The target is a Tse2 ADP-ribosyltransferase toxin domain-containing protein from Aspergillaceae.

Target sequence: MHRFQMQPKSQLFDFEKQQGRYVRDSLVVSEGGLVFPKLSGSFPYSNGPVFRPNTCLMQELLRTDYDRYDEEVEGGYSPADPQVVSIKKGTEIPESLVLFREDSSRFSLQPSRPLLLDDFNNILDEFYSTSAILTNAADWMETHEYHNAFADNAEEVWIQH

Starting minibinder sequence: GTVAFIIEMDREYTAEEVKRILEEEFRPLLEKYGEPKIEVWKHERTILARIKVGEERVSLLLEGRKMAVGIRAKSEEFAREFTRLLYRVFGAQ

Folding the sequences together gives this model.
Amino acid sequence: MHRFQMQPKSQLFDFEKQQGRYVRDSLVVSEGGLVFPKLSGSFPYSNGPVFRPNTCLMQELLRTDYDRYDEEVEGGYSPADPQVVSIKKGTEIPESLVLFREDSSRFSLQPSRPLLLDDFNNILDEFYSTSAILTNAADWMETHEYHNAFADNAEEVWIQH
Amino acid sequence: GTVAFIIEMDREYTAEEVKRILEEEFRPLLEKYGEPKIEVWKHERTILARIKVGEERVSLLLEGRKMAVGIRAKSEEFAREFTRLLYRVFGAQ
């Protein structure tokens, strides 16, 4: 499964406090600074990083986000080092996290219990450092041709029965 | 292994109902694997349930009539039996 990330480190943020940042890194943070898991209902839809199989939708989202931020954005942003975070089938999920499947091609890593925002970012970075592959986004796109992506409703890679 | 899926529930449940169901109707299954610890949180319209028993971990995220399920199971039998029980107790069909 794959996720586009603006930097090598997790920088999830409170949507209400830091508008204008990369929207897919935004969370809803409760009173007391806690990140409580959530499904769809209002924007942002998931309260954790979203991962997708290499499907047409994932490729479209990634390339759109890369193209938009690869053009010099004069809004006070500069992509520091955009990455694709990749997690292989069978990767063990830490006890403090949980992998939810929200639809056929949308998975989210969310807190398994309410966590402070800073703790959540640190836990994600620890997980990435031990269990994920970070690839420069341009390099990833060069090695994963768009026309070879799976169909959007392709067989799930993560479900084991 | 890791199992992740979503189910459509027969109705919307309260946090109190979820906790009671897990502690009473799921207990016979859970006790096969150890002493279960069940925690339930509610925030706005979302219910999070966390189950720890032996080396098995389950998180349930309920919102409206949807339940997202995350299972981190050492036992494939646990994952299979727990999933069947989820569909039987909560499932719409």

All structures and outcomes here are model predictions, and none has been checked by experiment.

What happens when the starting binder receives S59K/L61V?

Prediction: Binding is much weaker. Both positions lie on the binder's fourth strand, where S59 rests against target V98 and F100, and L61 against target P37, K38, L39 and F100. The mutant cannot be placed reliably on the target. Lysine brings length and charge to a largely nonpolar patch, while valine shortens the reach of L61, so either could be responsible. The starting design remains the parent, the best design so far and the one that receives the next mutations.

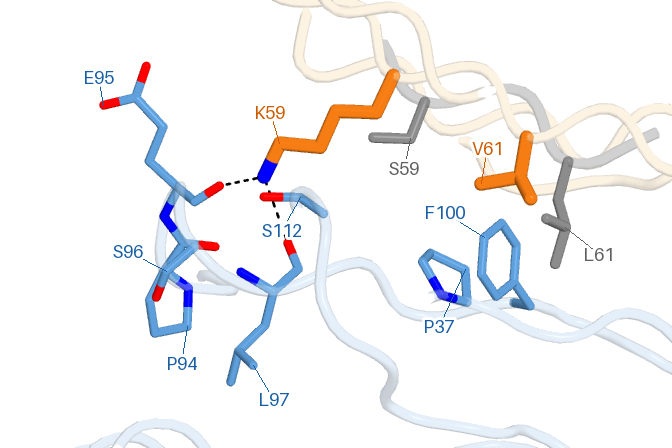
S59K/L61V near target P37, E95 and F100, with old side chains in gray, new ones in orange and target residues in blue. Each close-up shows one of several predicted models, with close polar atoms joined by dashes; the text follows the consensus of the predictions, so the two can differ.

How does the parent respond to T46R/R50E/E76K?

Prediction: The combination is computed to be favorable. On the third strand, binder R50 forms a salt bridge and a backbone hydrogen bond with target E95, but also sits close to the like charge of target R113. E50 gives up E95 and pairs with R113, plausibly turning repulsion into attraction. Nearby, binder T46 touches only target F36, whereas R46 also reaches K38 and hydrogen bonds to the backbone of F36 and P37. Position 76, on the second helix, has no steady contact before or after.

Elsewhere, binder I6 gains contact with target E102, while binder E63 loses its hydrogen bond to target L39 and binder R72 its salt bridge to target E92. No single mutation can take the credit, and all three pass into the new parent.

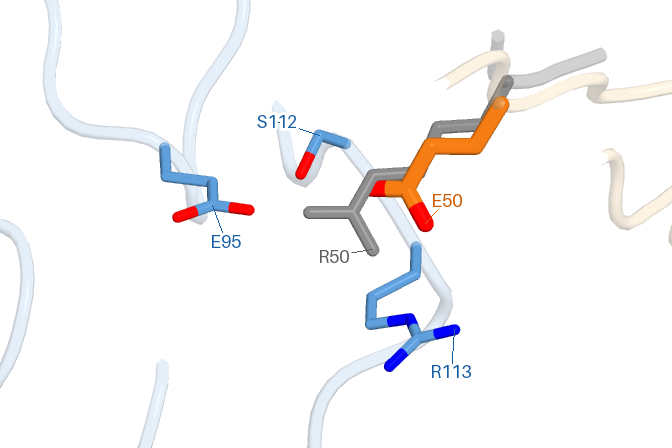
R50E with target E95, S112 and R113.

What does A4V/L61A do to this parent?

Prediction: This pair is computed to be strongly unfavorable. Binder A4, on the first strand, lies against target F100 and R101, and valine may be too bulky there. At binder position 61, alanine removes most of the side chain that spans target P37 to L39 and F100. With no dependable model of the complex, crowding cannot be distinguished from lost packing. The parent is kept.

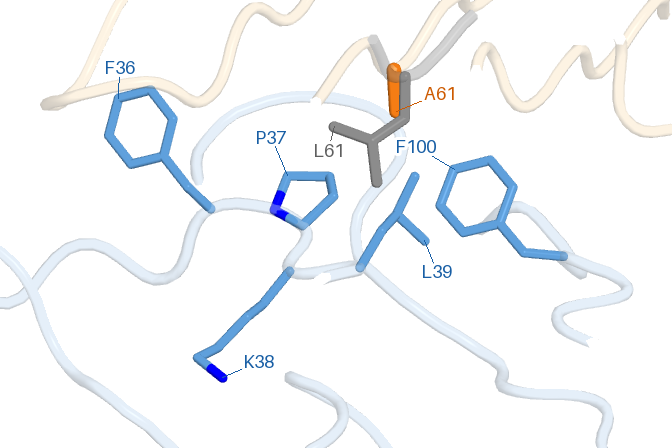
L61A beside target P37, K38, L39 and F100.

And if the mutations are W41V/R46I/L48D?

Prediction: Binding is far weaker. In the parent, binder W41 on the second strand and R46 and L48 on the third all touch target F36. W41 also covers target R113 and P114, and L48 meets P37 and R113. Valine removes the broad ring, isoleucine cannot make arginine's side-chain hydrogen bonds, and aspartate puts a charge beside nonpolar groups. These are likely costs, though the mutant's position is too uncertain to confirm them. None is carried forward.

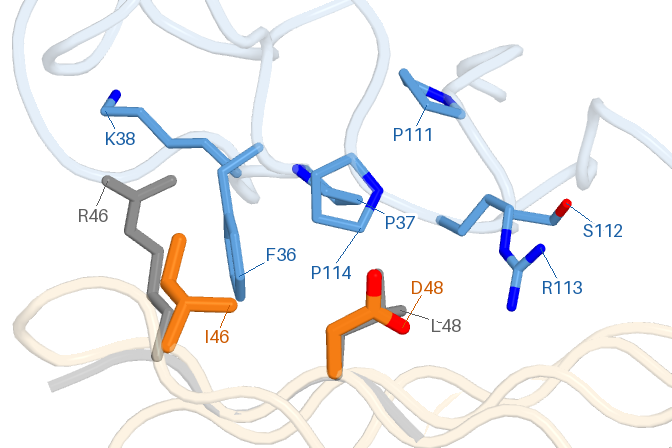
L48D and R46I, laid onto the parent's pose, near target F36, P37, K38 and R113.

Where does H43Y/R72E take the design?

Prediction: Binding is stronger. On the second strand, binder Y43 touches target S30 and F36 just as histidine does, and its larger ring may cover them better. On the fifth strand, binder R72 contacts target I93 and V98 and hydrogen bonds to the backbone of L97. E72 retains only the I93 contact.

Meanwhile, binder R57 trades its salt bridge with target E95 for hydrogen bonds to the backbone of I93 and E95. Removing a neighboring positive charge may let R57 settle against this stretch, although the two mutations are not tested separately. This mutant becomes the parent.

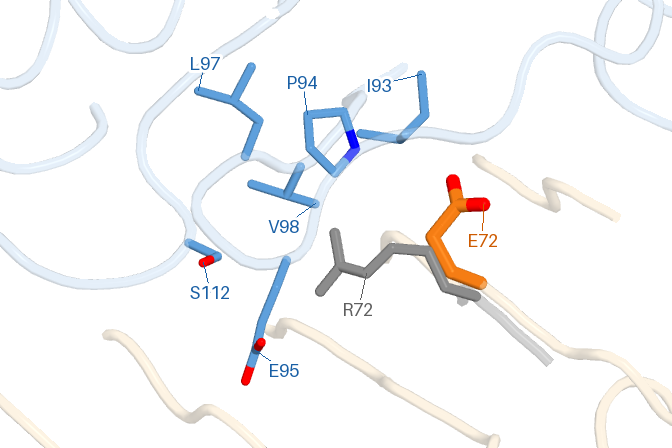
R72E with target I93, E95, L97 and V98.

What should we expect from L61I/A68I?

Prediction: The computed effect is strongly unfavorable. Binder L61 and A68, on the fourth and fifth strands, share target L39 and F100. Isoleucine branches closer to the backbone than leucine and is much larger than alanine, so the pair may distort a close fit while staying hydrophobic. That remains an inference, since the mutant has no well-defined binding position. The parent stands.

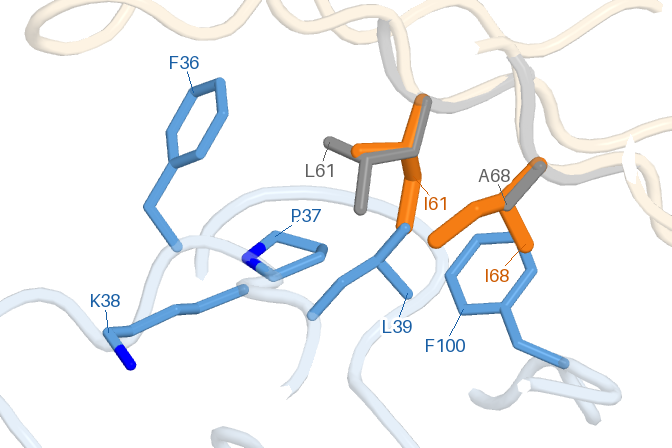
L61I/A68I, laid onto the parent's pose, beside target P37, L39 and F100.

How does R46G/R57M/A68L compare with the parent?

Prediction: Binding is much weaker. Binder G46 has no steady contact, so the hydrogen bonds from R46 to the backbone of target F36 and P37 disappear. On the fourth strand, binder M57 still touches target E95 but cannot reproduce arginine's bonds to the backbone of I93, E95 and L97. Binder L68 keeps alanine's contacts with target L39 and F100, so a larger residue can be modelled here, at an unknown cost.

A new hydrogen bond from binder Y43 to the backbone of target P37 accompanies other small shifts. The loss of both arginine anchors is a plausible explanation for the decline, and the mutant is discarded.

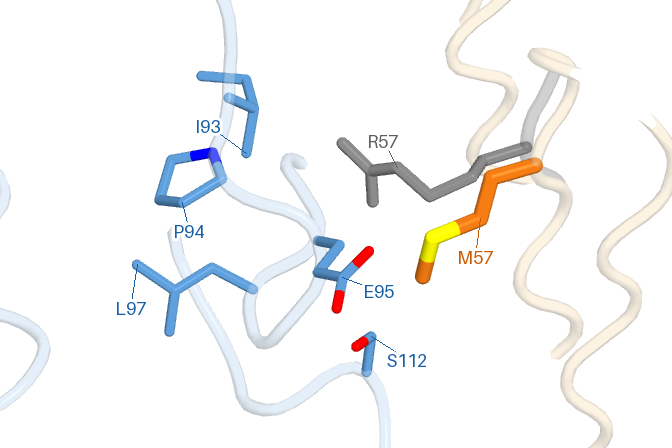
R57M with target I93, E95 and L97.

What follows from G1M/S59Y/K76E?

Prediction: Together they are computed to be very unfavorable. Binder position 1 makes no steady contact as either residue. In this parent, binder S59 touches target V98, and tyrosine keeps that contact while adding S112 and a hydrogen bond to the backbone of E95. However, binder E50 loses a hydrogen bond to target S112, and binder A68 loses target L39. Binder K76, which in this parent reaches target H161, lets go when changed back to glutamate.

The large ring may make its own contacts at its neighbors' expense, though its effect is not isolated. The parent is unchanged.

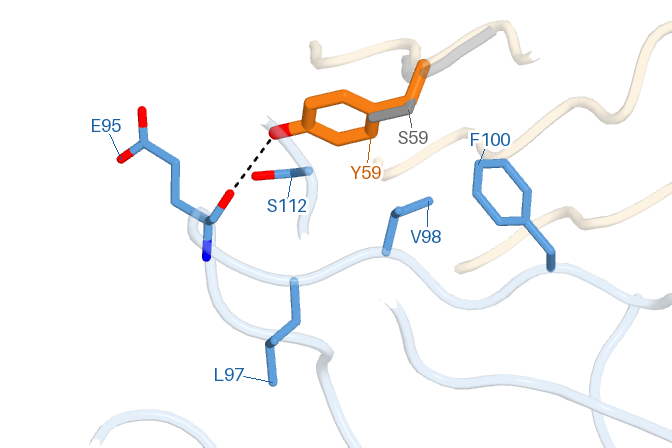
S59Y among target E95, V98, F100 and S112.

What is the effect of A4L/W41M?

Prediction: The mutant binds far more weakly. Leucine adds bulk where binder A4 meets target F100 and R101, possibly crowding the site as valine may do. Methionine replaces the flat ring of binder W41, which lies across target F36, R113 and P114, with a narrow, flexible chain. No trustworthy complex emerges to show which matters more, and both mutations are dropped.

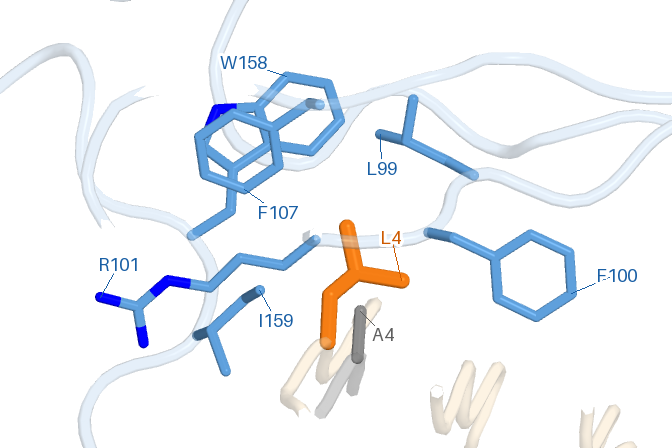
A4L near target L99, F100, R101 and W158.

What about K42R/E72D, which preserves both charges?

Prediction: It is computed to be highly unfavorable. Binder position 42, on the second strand, only grazes target F36 as either lysine or arginine. Aspartate is one carbon shorter than glutamate, and binder D72 nearly loses touch with target I93. Farther away, the salt bridge between binder E50 and target R113 disappears, as do the contacts of binder T2 with target W158 and binder A68 with target L39. The local changes do not readily explain so large an effect. The parent is retained.

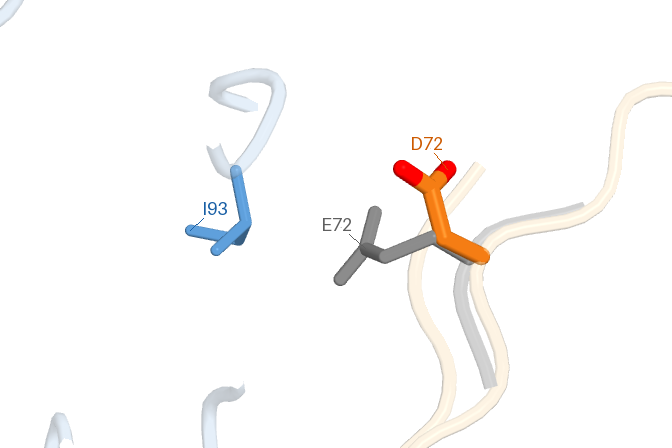
E72D next to target I93.

How does the binder fare with W41F/A68V?

Prediction: Binding is considerably weaker. Phenylalanine keeps binder position 41 aromatic but offers less surface than tryptophan to target F36, R113 and P114. Valine adds a branch where binder A68 meets target L39 and F100. The docking is too uncertain to assign blame, but keeping an aromatic ring is not enough to sustain this combination. The parent stays.

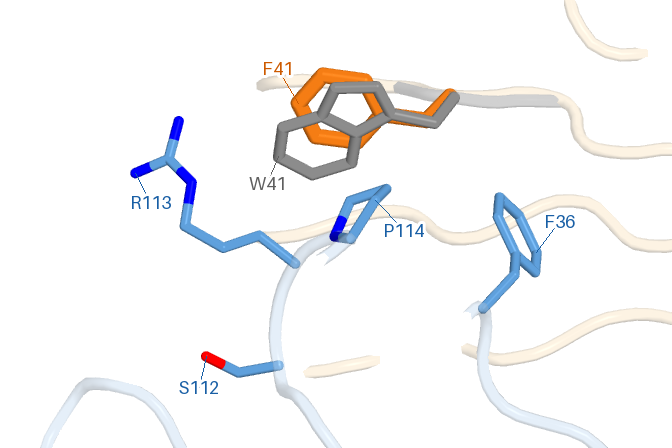
W41F, laid onto the parent's pose, with target F36, R113 and P114.

What happens with S59K/L61F?

Prediction: This pairing is computed to be strongly unfavorable. Lysine again puts a long, charged chain where binder S59 meets target V98. Phenylalanine asks target P37, K38, L39 and F100 to accept a rigid ring in place of binder L61. The mutant finds no convincing placement and is set aside. Smaller, differently branched and larger replacements for L61 have all fared badly, which suggests a need for leucine's shape, although each comes with another mutation.

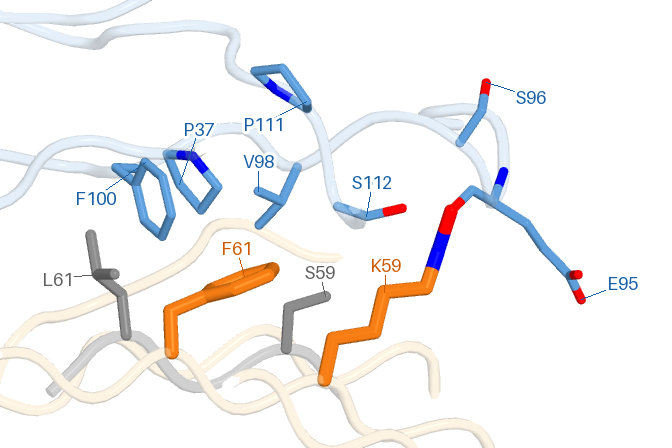
L61F and S59K near target P37, V98, F100 and S112.

And what does E39S/I47F/K76Q do?

Prediction: Binding is essentially unchanged. Binder E39, on the second strand, forms a salt bridge with target R113 that serine cannot keep. Binder Q76 loses lysine's contact with target H161, and binder position 47, on the third strand, only brushes target F36 as either residue. The hydrogen bond from binder E50 to target S112 also goes. These contacts appear dispensable, at least in this combination, but with no gain the parent is kept.

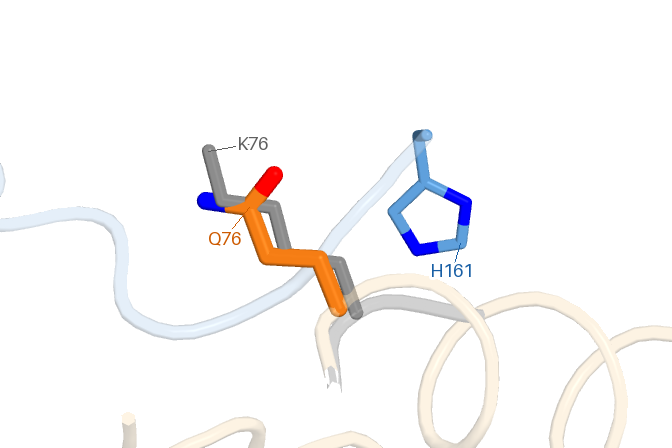
K76Q beside target H161.

What comes of Y43Q/L48A?

Prediction: The computed result is very unfavorable. Glutamine removes the ring that binder Y43 lays against target S30 and F36, and alanine cuts back the side chain with which binder L48 meets target F36, P37 and R113. Both probably strip cover from F36, though the mutant's binding arrangement is unresolved. Neither is adopted.

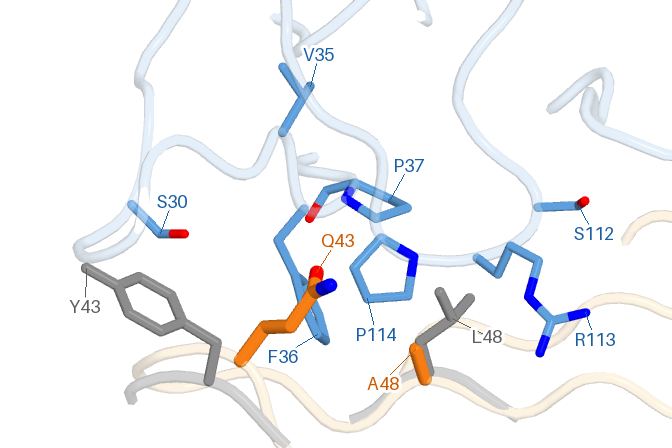
L48A and Y43Q, laid onto the parent's pose, around target S30, F36, P37 and R113.

How does F5T/R57M turn out?

Prediction: Binding is much weaker. Binder F5, on the first strand, has only a glancing contact with target R101, so threonine may matter more to the binder's own fold than to the interface. Methionine again removes the group through which binder R57 bonds to the backbone of target I93, E95 and L97. The complex cannot be modelled with confidence, leaving both explanations open, and the parent is retained.

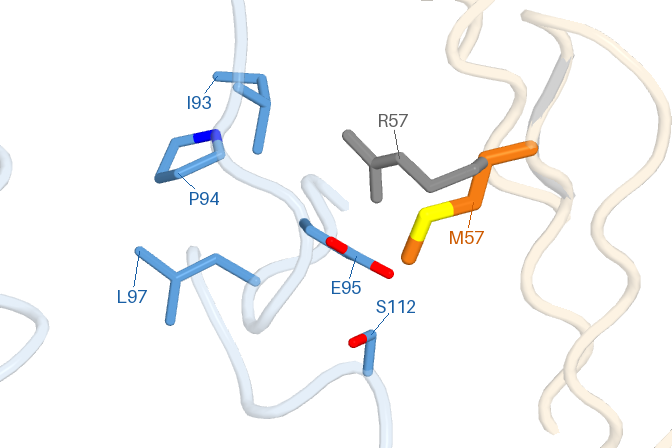
R57M, laid onto the parent's pose, with target I93, E95 and L97.

The best design overall is the starting binder with H43Y/T46R/R50E/R72E/E76K. Its interface is modelled with confidence, and its predicted binding is stronger than at the start.

Final sequence: GTVAFIIEMDREYTAEEVKRILEEEFRPLLEKYGEPKIEVWKYERRILAEIKVGEERVSLLLEGRKMAVGIEAKSKEFAREFTRLLYRVFGAQ

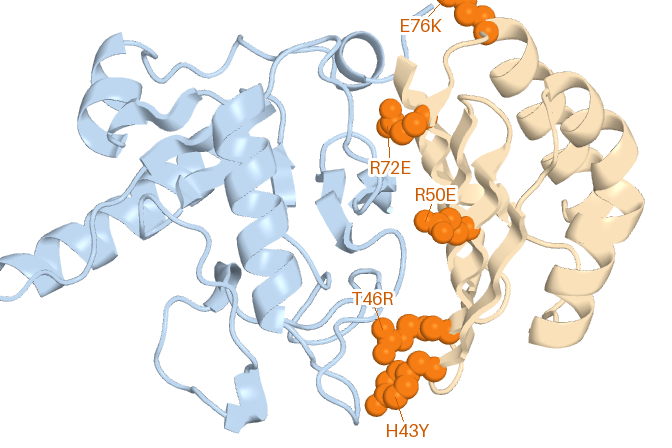
The final complex, with the target in pale blue, the binder in pale orange and the side chains that differ from the start as orange spheres.

So what does this target want from a binder? The predictions favor a face of strands that covers two largely nonpolar patches. Around target F36 and P37, they favor tryptophan at binder position 41, tyrosine at 43 and leucine at 48. Around target L39, V98 and F100, they favor leucine at binder position 61, with small residues at 4, 59 and 68.

Around those patches, the favored design has binder R46 and R57 bonding to the target's backbone, E50 facing the positive charge of target R113, and E72 against target I93. The contacts of binder E39 and K76 seem less important.

The predictions argue against shrinking the side chains around target F36, reshaping binder L61, adding bulk at the small positions or removing the two arginines. Because every mutant combines mutations, these preferences are better supported as a pattern than as rules for any single residue.